# Tuning a minibinder against HPr, swap by swap

The starting design was a helical minibinder of 94 residues, modelled against the phosphocarrier protein HPr from Fusibacter.

Target sequence: MEKNLILTAEAGFHARPASIFAKKAMEYSGDVTITFEGKEINGKSVMSILTLGAVCDSAITIKVVGEEEALMMDQLVEIVETMK

Starting binder: PSAEELEAARIKKIAKEVLKDEEMPGFYLADSANFIFQKYGGDFKDVVYTEEDMKDPKKMKEAIKLLRKLAKQKPLVKELIEVAIKAIEKRLAQ

This is the structural model for those sequences.
């Protein structure tokens, strides 16, 4: 399943929320990927997330594939929507 | 500067920022090493370390050895690789 989000954090997808996101995604047995401006990266890696360069107001796409993907998606979306 | 040189410099800055965070040092060490091996590793692309591996001195020394081999093969990213090596060495000293 895929979901499109707009980053609202003033600093964008910076190191602290990237680590929270990646650590949550690492708990999941399935695939987690993020796409920004045609770049697709491993959502389970802090370094990979930070290489996106996604800033405030960036549109990203989260893709989750696996068991209970809706539950994992809800958790990841909450991290993105509540990051500062 | 070439596009590759600019990218390497940007990634080095990111790695320095990530590896200063002491919140989850084993996780960041593993993530940074795996990223380097996957992106620049060539024959080392399949090398993967876990957070638990970065608590095992034997695995940490192995990672340093492989990173040093890669730095000799890939001078463009040698400085980035040294950031990761120094972070692992710092944890070994603790």
């Amino acid at each position: 399943m895929e979901k499109n989000l707009i980053l609202t954090a003033e600093a964008g997808f910076h190191a602290r929320p990237a680590s929270i996101f990646a650590k949550k995604a690492m708990e999941y047995s399935g695939d987690v990927t993020i796409t920004f401006e045609g770049k697709e990266i491993n959502g389970k890696s802090v370094m990979s997330i930070l290489t996106l360069g996604a800033v405030c107001d960036s549109a990203i796409t989260i893709k989750v594939v696996g068991e209970e993907e809706a539950l994992m998606m809800d958790q990841l979306v909450e991290i993105v929507e509540t990051m500062k | 500067p070439s596009a590759e040189e600019l990218e390497a410099a940007r990634i080095k800055k990111i790695a320095k920022e990530v590896l200063k965070d002491e919140e989850m040092p084993g996780f960041y060490l593993a993530d940074s090493a795996n990223f380097i091996f996957q992106k620049y590793g060539g024959d080392f692309k399949d090398v993967v370390y876990t957070e638990e591996d970065m608590k095992d001195p034997k695995k940490m020394k192995e990672a340093i050895k492989l990173l040093r081999k890669l730095a000799k093969q890939k001078p463009l990213v040698k400085e980035l690789i040294e950031v990761a090596i120094k972070a692992i060495e710092k944890r070994l000293a603790q």

The binder's first two helices lay across a largely helical face of HPr. From helix 1, I14, A15 and V18 gathered around target M47, while R10 hydrogen-bonded to the backbone of target T51. From helix 2, F27 rested against target K23, M26 and V46, Y28 met target S19, and F35 covered target M47, S48 and T51. Binder D31 hydrogen-bonded to target S45 and the backbone of V46 and M47.

All structures and binding outcomes here are predictions, with no experimental measurements behind them. Each candidate was built from the working design, the best so far, and replaced it only after a predicted gain.

## Candidate 1

P25A and Y28N brought a large predicted loss. Tyrosine had rested against target S19, whereas asparagine only grazed target M26; position 25 made no lasting contact either way. The binder shifted, and I14 and A15 came away from target M47. The starting design stayed.

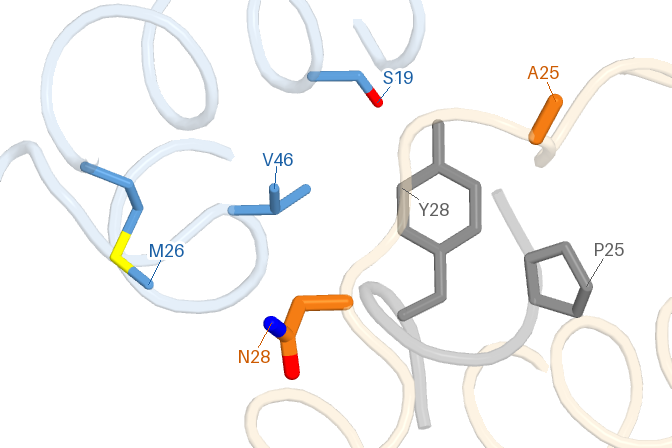
Y28N and P25A near target S19, M26 and V46, with old side chains gray, new ones orange and target residues blue. In every panel, a dashed line is a polar contact in that particular model; the discussion ignores those that don't recur across predictions.

## Candidate 2

I14A with D31L gave a large predicted loss, and the binder could not be placed reliably. Alanine is much smaller than the isoleucine that had covered target M47, L50 and T51, and leucine cannot make aspartate's hydrogen bonds. Either change could have been responsible.

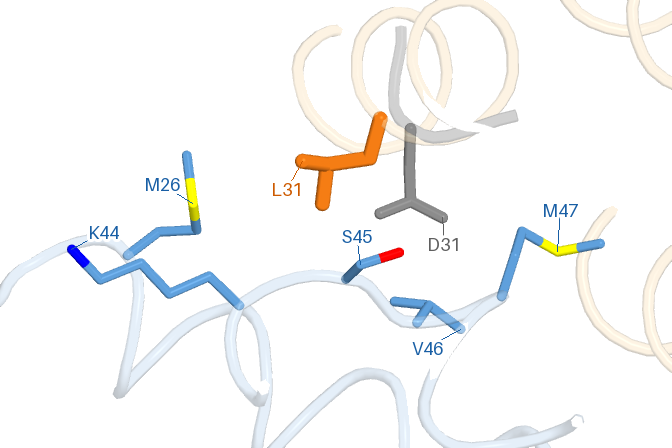
D31L beside target S45, V46 and M47.

## Candidate 3

Combining R10G, E17D, E23D and D31E led to a large predicted loss. No dependable pose emerged. Glycine removed the side chain that had reached target T51. Glutamate kept the charge of D31, but its extra length may have spoiled the fit against target S45 and the adjoining backbone.

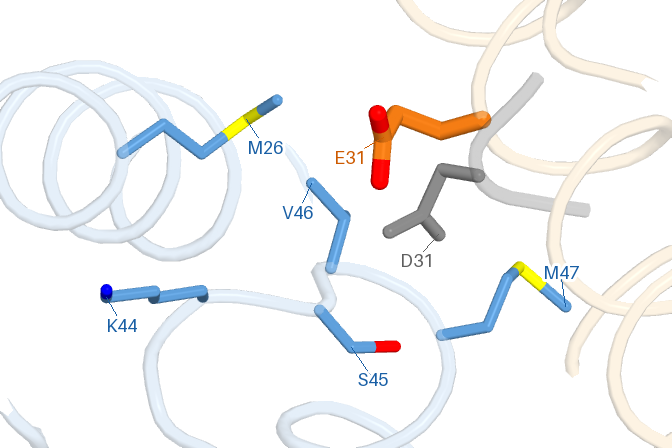
D31E next to target S45, V46 and M47.

## Candidate 4

For V18K and E23P, the predicted loss was large. The binding position became uncertain. Lysine put a charge where valine had touched the greasy target M47, while proline may have constrained a binder loop at a position that had made no stable contact.

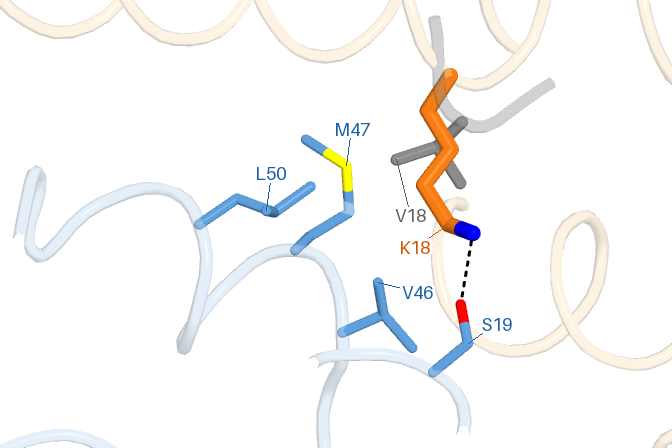
V18K near target V46, M47 and L50.

## Candidate 5

A8I and Y28L produced a predicted gain. Position 8 stayed clear of the target, while leucine traded tyrosine's contact with target S19 for a nonpolar one with V46. Binder V18 also reached target V46, M24 reached target S19, and R10 added a hydrogen bond to target L50's backbone. A snugger fit may explain the gain, though neither swap was tested alone. Both entered the working design.

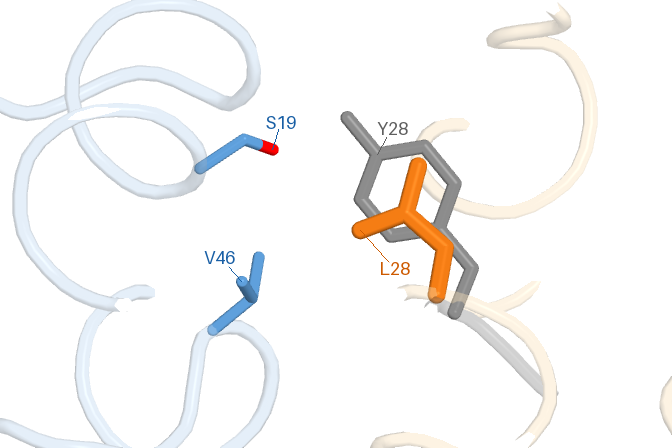
Y28L with target S19 and V46.

## Candidate 6

R10K, L28F, D31T and E51A together caused a large predicted loss. Threonine lacked aspartate's hydrogen bonds and only brushed target M47. Lysine still bonded to target T51's backbone but sat near the like-charged target K39. Phenylalanine met target S19 instead of V46, and alanine erased binder E51's salt bridge to target K23.

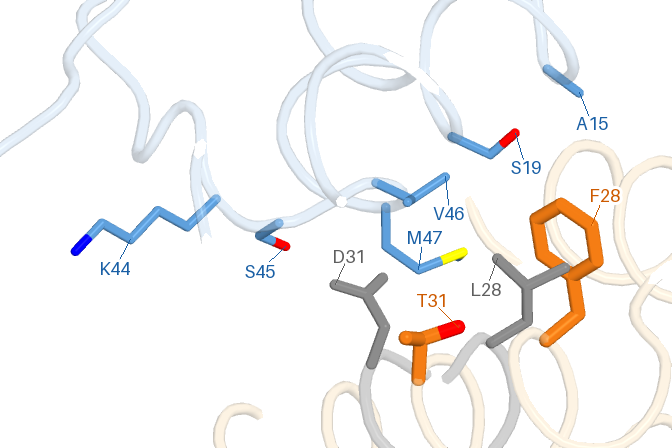
D31T and L28F near target S19, S45, V46 and M47.

## Candidate 7

E7L, I11E, L28N and P57K resulted in a large predicted loss. The model found no convincing placement. Position 28 gave up the leucine that had touched target V46, and glutamate brought charge to position 11, which had skimmed target M47 and T51. The culprit remained unclear.

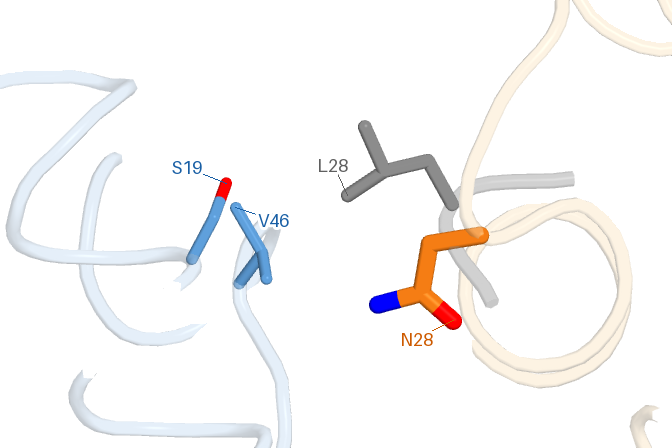
L28N near target S19 and V46, with the variant laid onto the earlier pose.

## Candidate 8

P25A, L28N, S32A and V48K delivered a predicted gain, and all were carried forward. Asparagine gave up leucine's contact with target V46 and hydrogen-bonded to target S19, while binder D21 settled against target R16. Position 32 still only grazed target M47; positions 25 and 48 made no lasting contact.

Candidate 1 had also contained A25 and N28, but lacked I8, A32 and K48. The value of that pair therefore appeared to depend on the surrounding sequence, in a way the contacts did not explain.

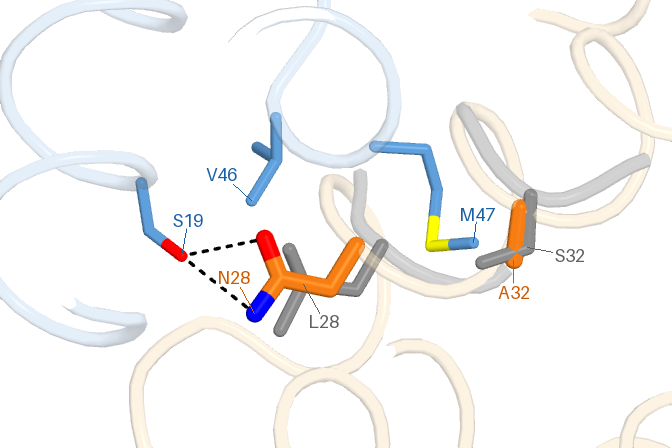
L28N and S32A near target S19, V46 and M47.

## Candidate 9

A large predicted loss followed R10G, I14V, E23K and F27L. The binder adopted a different pose. Glycine lost the hydrogen bond to target T51, valine left target L50 and T51, and leucine met target M47 instead of phenylalanine's broad patch. Reversing the charge at binder position 23 also removed a salt bridge with target R16.

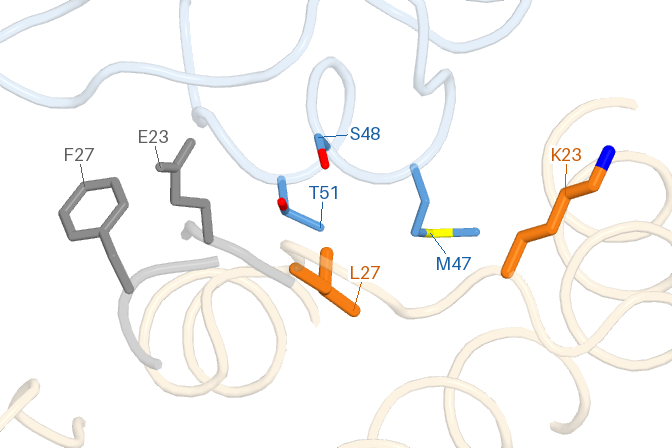
F27L and E23K with target M47, S48 and T51, the old binder laid onto the new pose.

## Candidate 10

A15M and M24F left predicted binding about the same. Methionine touched target M47, as alanine had. Phenylalanine kept position 24's contacts with target S19 and K23 and extended to R16 and I20. Wider coverage brought no clear benefit, so neither swap was kept.

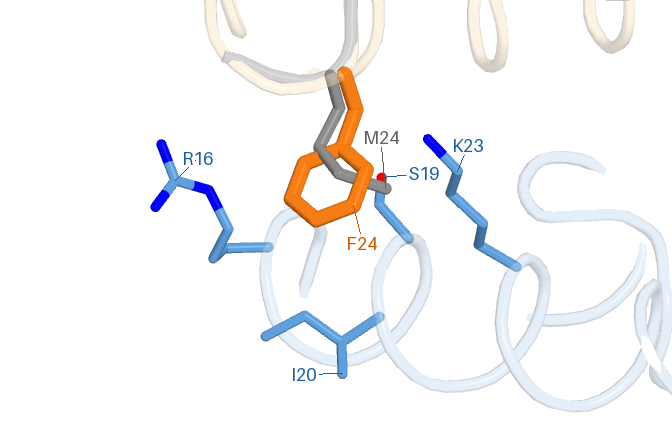
M24F against target R16, S19, I20 and K23.

## Candidate 11

With D21W, F27K, N28L and D31Q came a large predicted loss. No trustworthy pose remained. The swaps removed the acid paired with target R16, the ring against target M26 and V46, and the amide bonded to target S19. Glutamine can hydrogen-bond, but being longer and neutral, it may have been a poor substitute for D31.

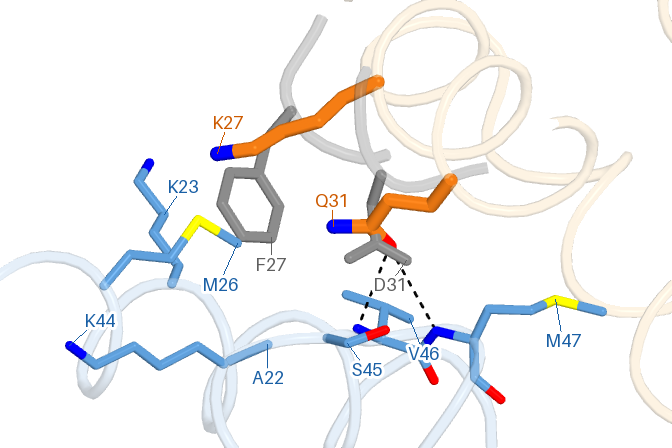
D31Q and F27K near target K23, M26, S45, V46 and M47.

## Candidate 12

K13V, A15M, F35W and T50S made little predicted difference and were not retained. Tryptophan covered target M47, S48 and T51 as phenylalanine had, and position 15 still met target M47. Positions 13 and 50 stayed off the interface. Binder R10 loosened against target T51, and F27 lost touch with target V46.

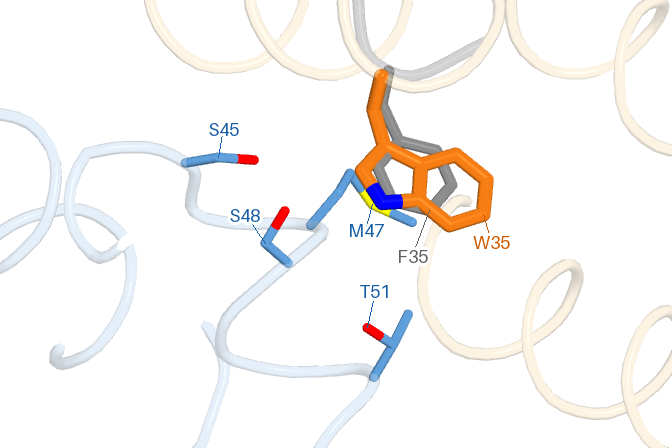
F35W beside target M47, S48 and T51.

## Candidate 13

A15I and F35W also left predicted binding essentially level. Isoleucine kept the contact with target M47, and tryptophan held target M47 and T51 but not S48. Binder R10 and F27 loosened as before. Both sites seemed to tolerate extra nonpolar bulk, but the working design stood.

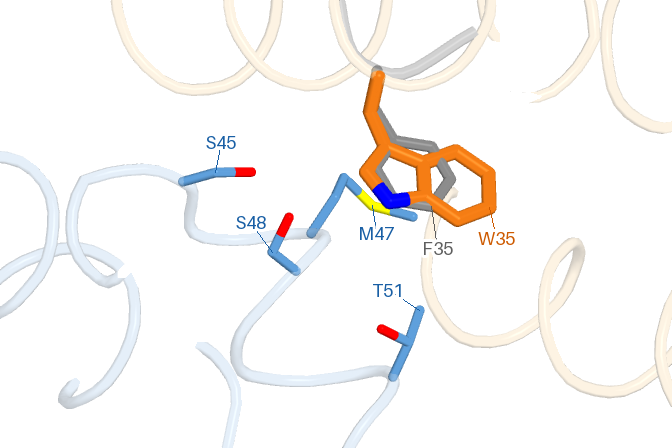
F35W near target S45, M47, S48 and T51.

## Candidate 14

R10F, E17G, M24G and F27M incurred a large predicted loss. The pose became unreliable. Phenylalanine could not supply arginine's hydrogen bond to target T51, position 24 lost the side chain lying against target S19 and K23, and a flexible chain replaced the F27 ring. Glycine at 17 may also have weakened helix 1.

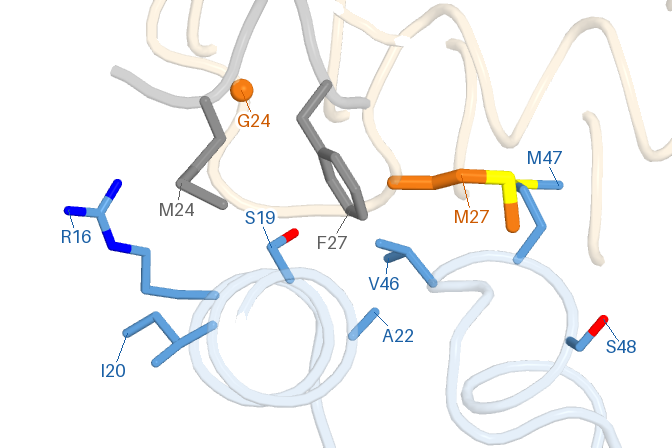
F27M and M24G near target S19, A22 and V46, with the variant laid onto the earlier pose.

## Candidate 15

The set I14V, A15R, F27W and N28S showed a large predicted loss. With no credible placement, explanations were tentative. Valine shortened the side chain facing target L50 and T51, and arginine brought charge beside target M47. Tryptophan may have crowded phenylalanine's site, while serine may have fallen short of target S19.

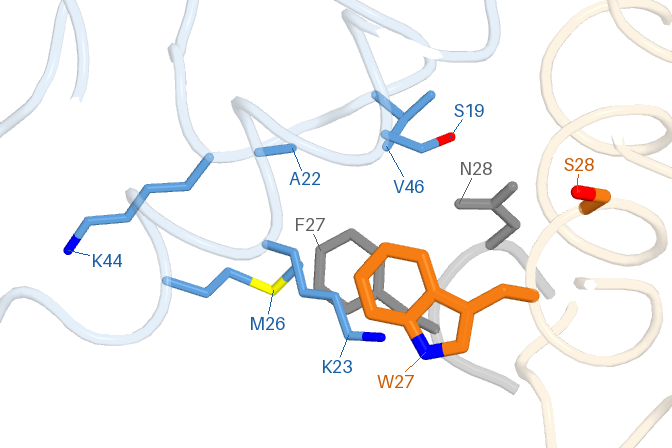
F27W and N28S near target S19, A22, K23, M26 and V46.

## Candidate 16

I14M and E23Y yielded a large predicted loss. Methionine kept target L50 but exchanged M47 and T51 for G53. Tyrosine touched target A15 and R16 but could not form glutamate's salt bridge. The binder shifted, and R10 left target T51. New salt bridges, from binder E7 to target K39 and binder R10 to target E37, apparently did not compensate.

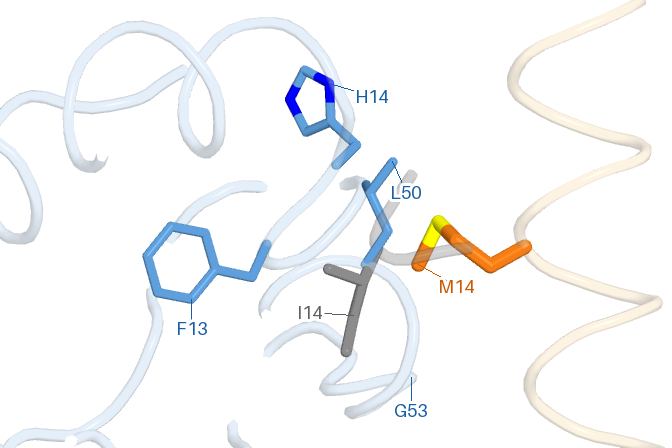
I14M near target L50 and G53, with the old binder laid onto the new pose.

## Candidate 17

F27Y, N28S, A32V and E51R gave a predicted loss. Tyrosine hydrogen-bonded to the backbone of target K44 and V46 but left A22 and K23, and valine leaned on target M47. Serine made no bond to target S19. The salt bridges to target K23 and R16 disappeared, which may have outweighed the new contacts.

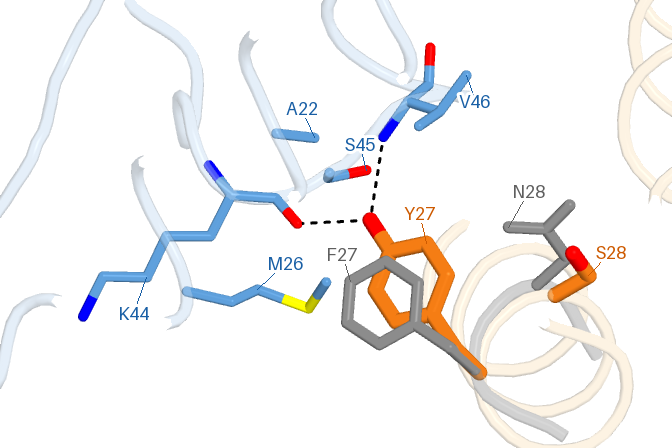
F27Y and N28S near target M26, K44 and V46, with the old binder laid onto the new pose.

## Candidate 18

F27I and F35Y came with a large predicted loss. The binder had no well-defined position. Isoleucine lacks the flat ring that had spanned target A22, K23, M26 and V46, and tyrosine added a hydroxyl near target M47, S48 and T51. Their effects could not be separated.

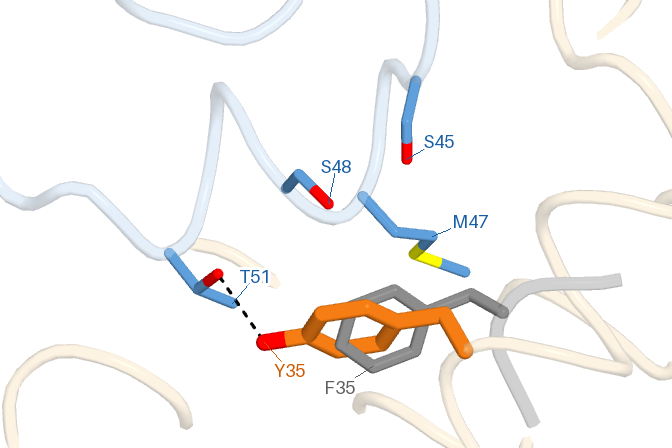
F35Y beside target M47, S48 and T51.

## The resulting design

Candidate 8 was the overall best, with a confidently modelled interface and a large predicted gain over the start. It carried A8I, P25A, Y28N, S32A and V48K.

Final binder: PSAEELEIARIKKIAKEVLKDEEMAGFNLADAANFIFQKYGGDFKDVKYTEEDMKDPKKMKEAIKLLRKLAKQKPLVKELIEVAIKAIEKRLAQ

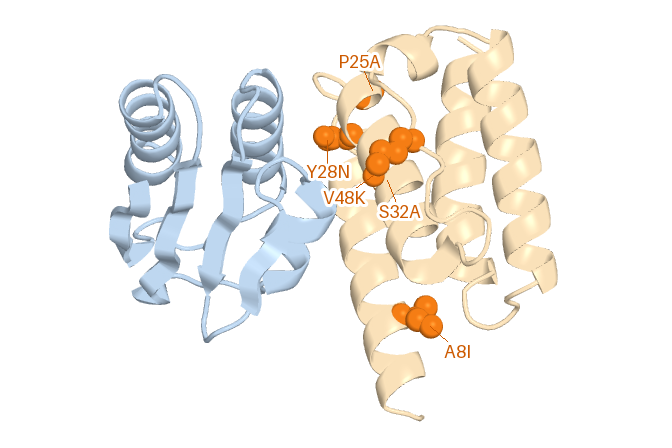
The final complex, with the target pale blue, the binder pale orange and changed side chains as orange spheres.

## What this target wants

The predictions favor nonpolar cover over target V46, M47, L50 and T51, supplied by binder I14, V18 and F35, with F27 extending it toward target A22, K23 and M26. They also favor D31 against target S45 and the adjoining backbone, and R10 reaching the backbone of target T51. Every candidate that altered R10, I14, F27 or D31 showed a predicted loss, though always with other swaps present.

Around that core, the predictions favor acids facing the target's positive charges: binder D21 and E23 at target R16, and binder E51 at target K23. Binder position 28 depended on context, with leucine meeting target V46 in one favored design and asparagine bonding to target S19 in the best. Larger nonpolar side chains at binder positions 15, 24 and 35 were tolerated without predicted benefit.

The predictions argue for avoiding new charges beside target M47, removal of those acids, and reshaping of the core side chains, even through swaps as mild as aspartate to glutamate.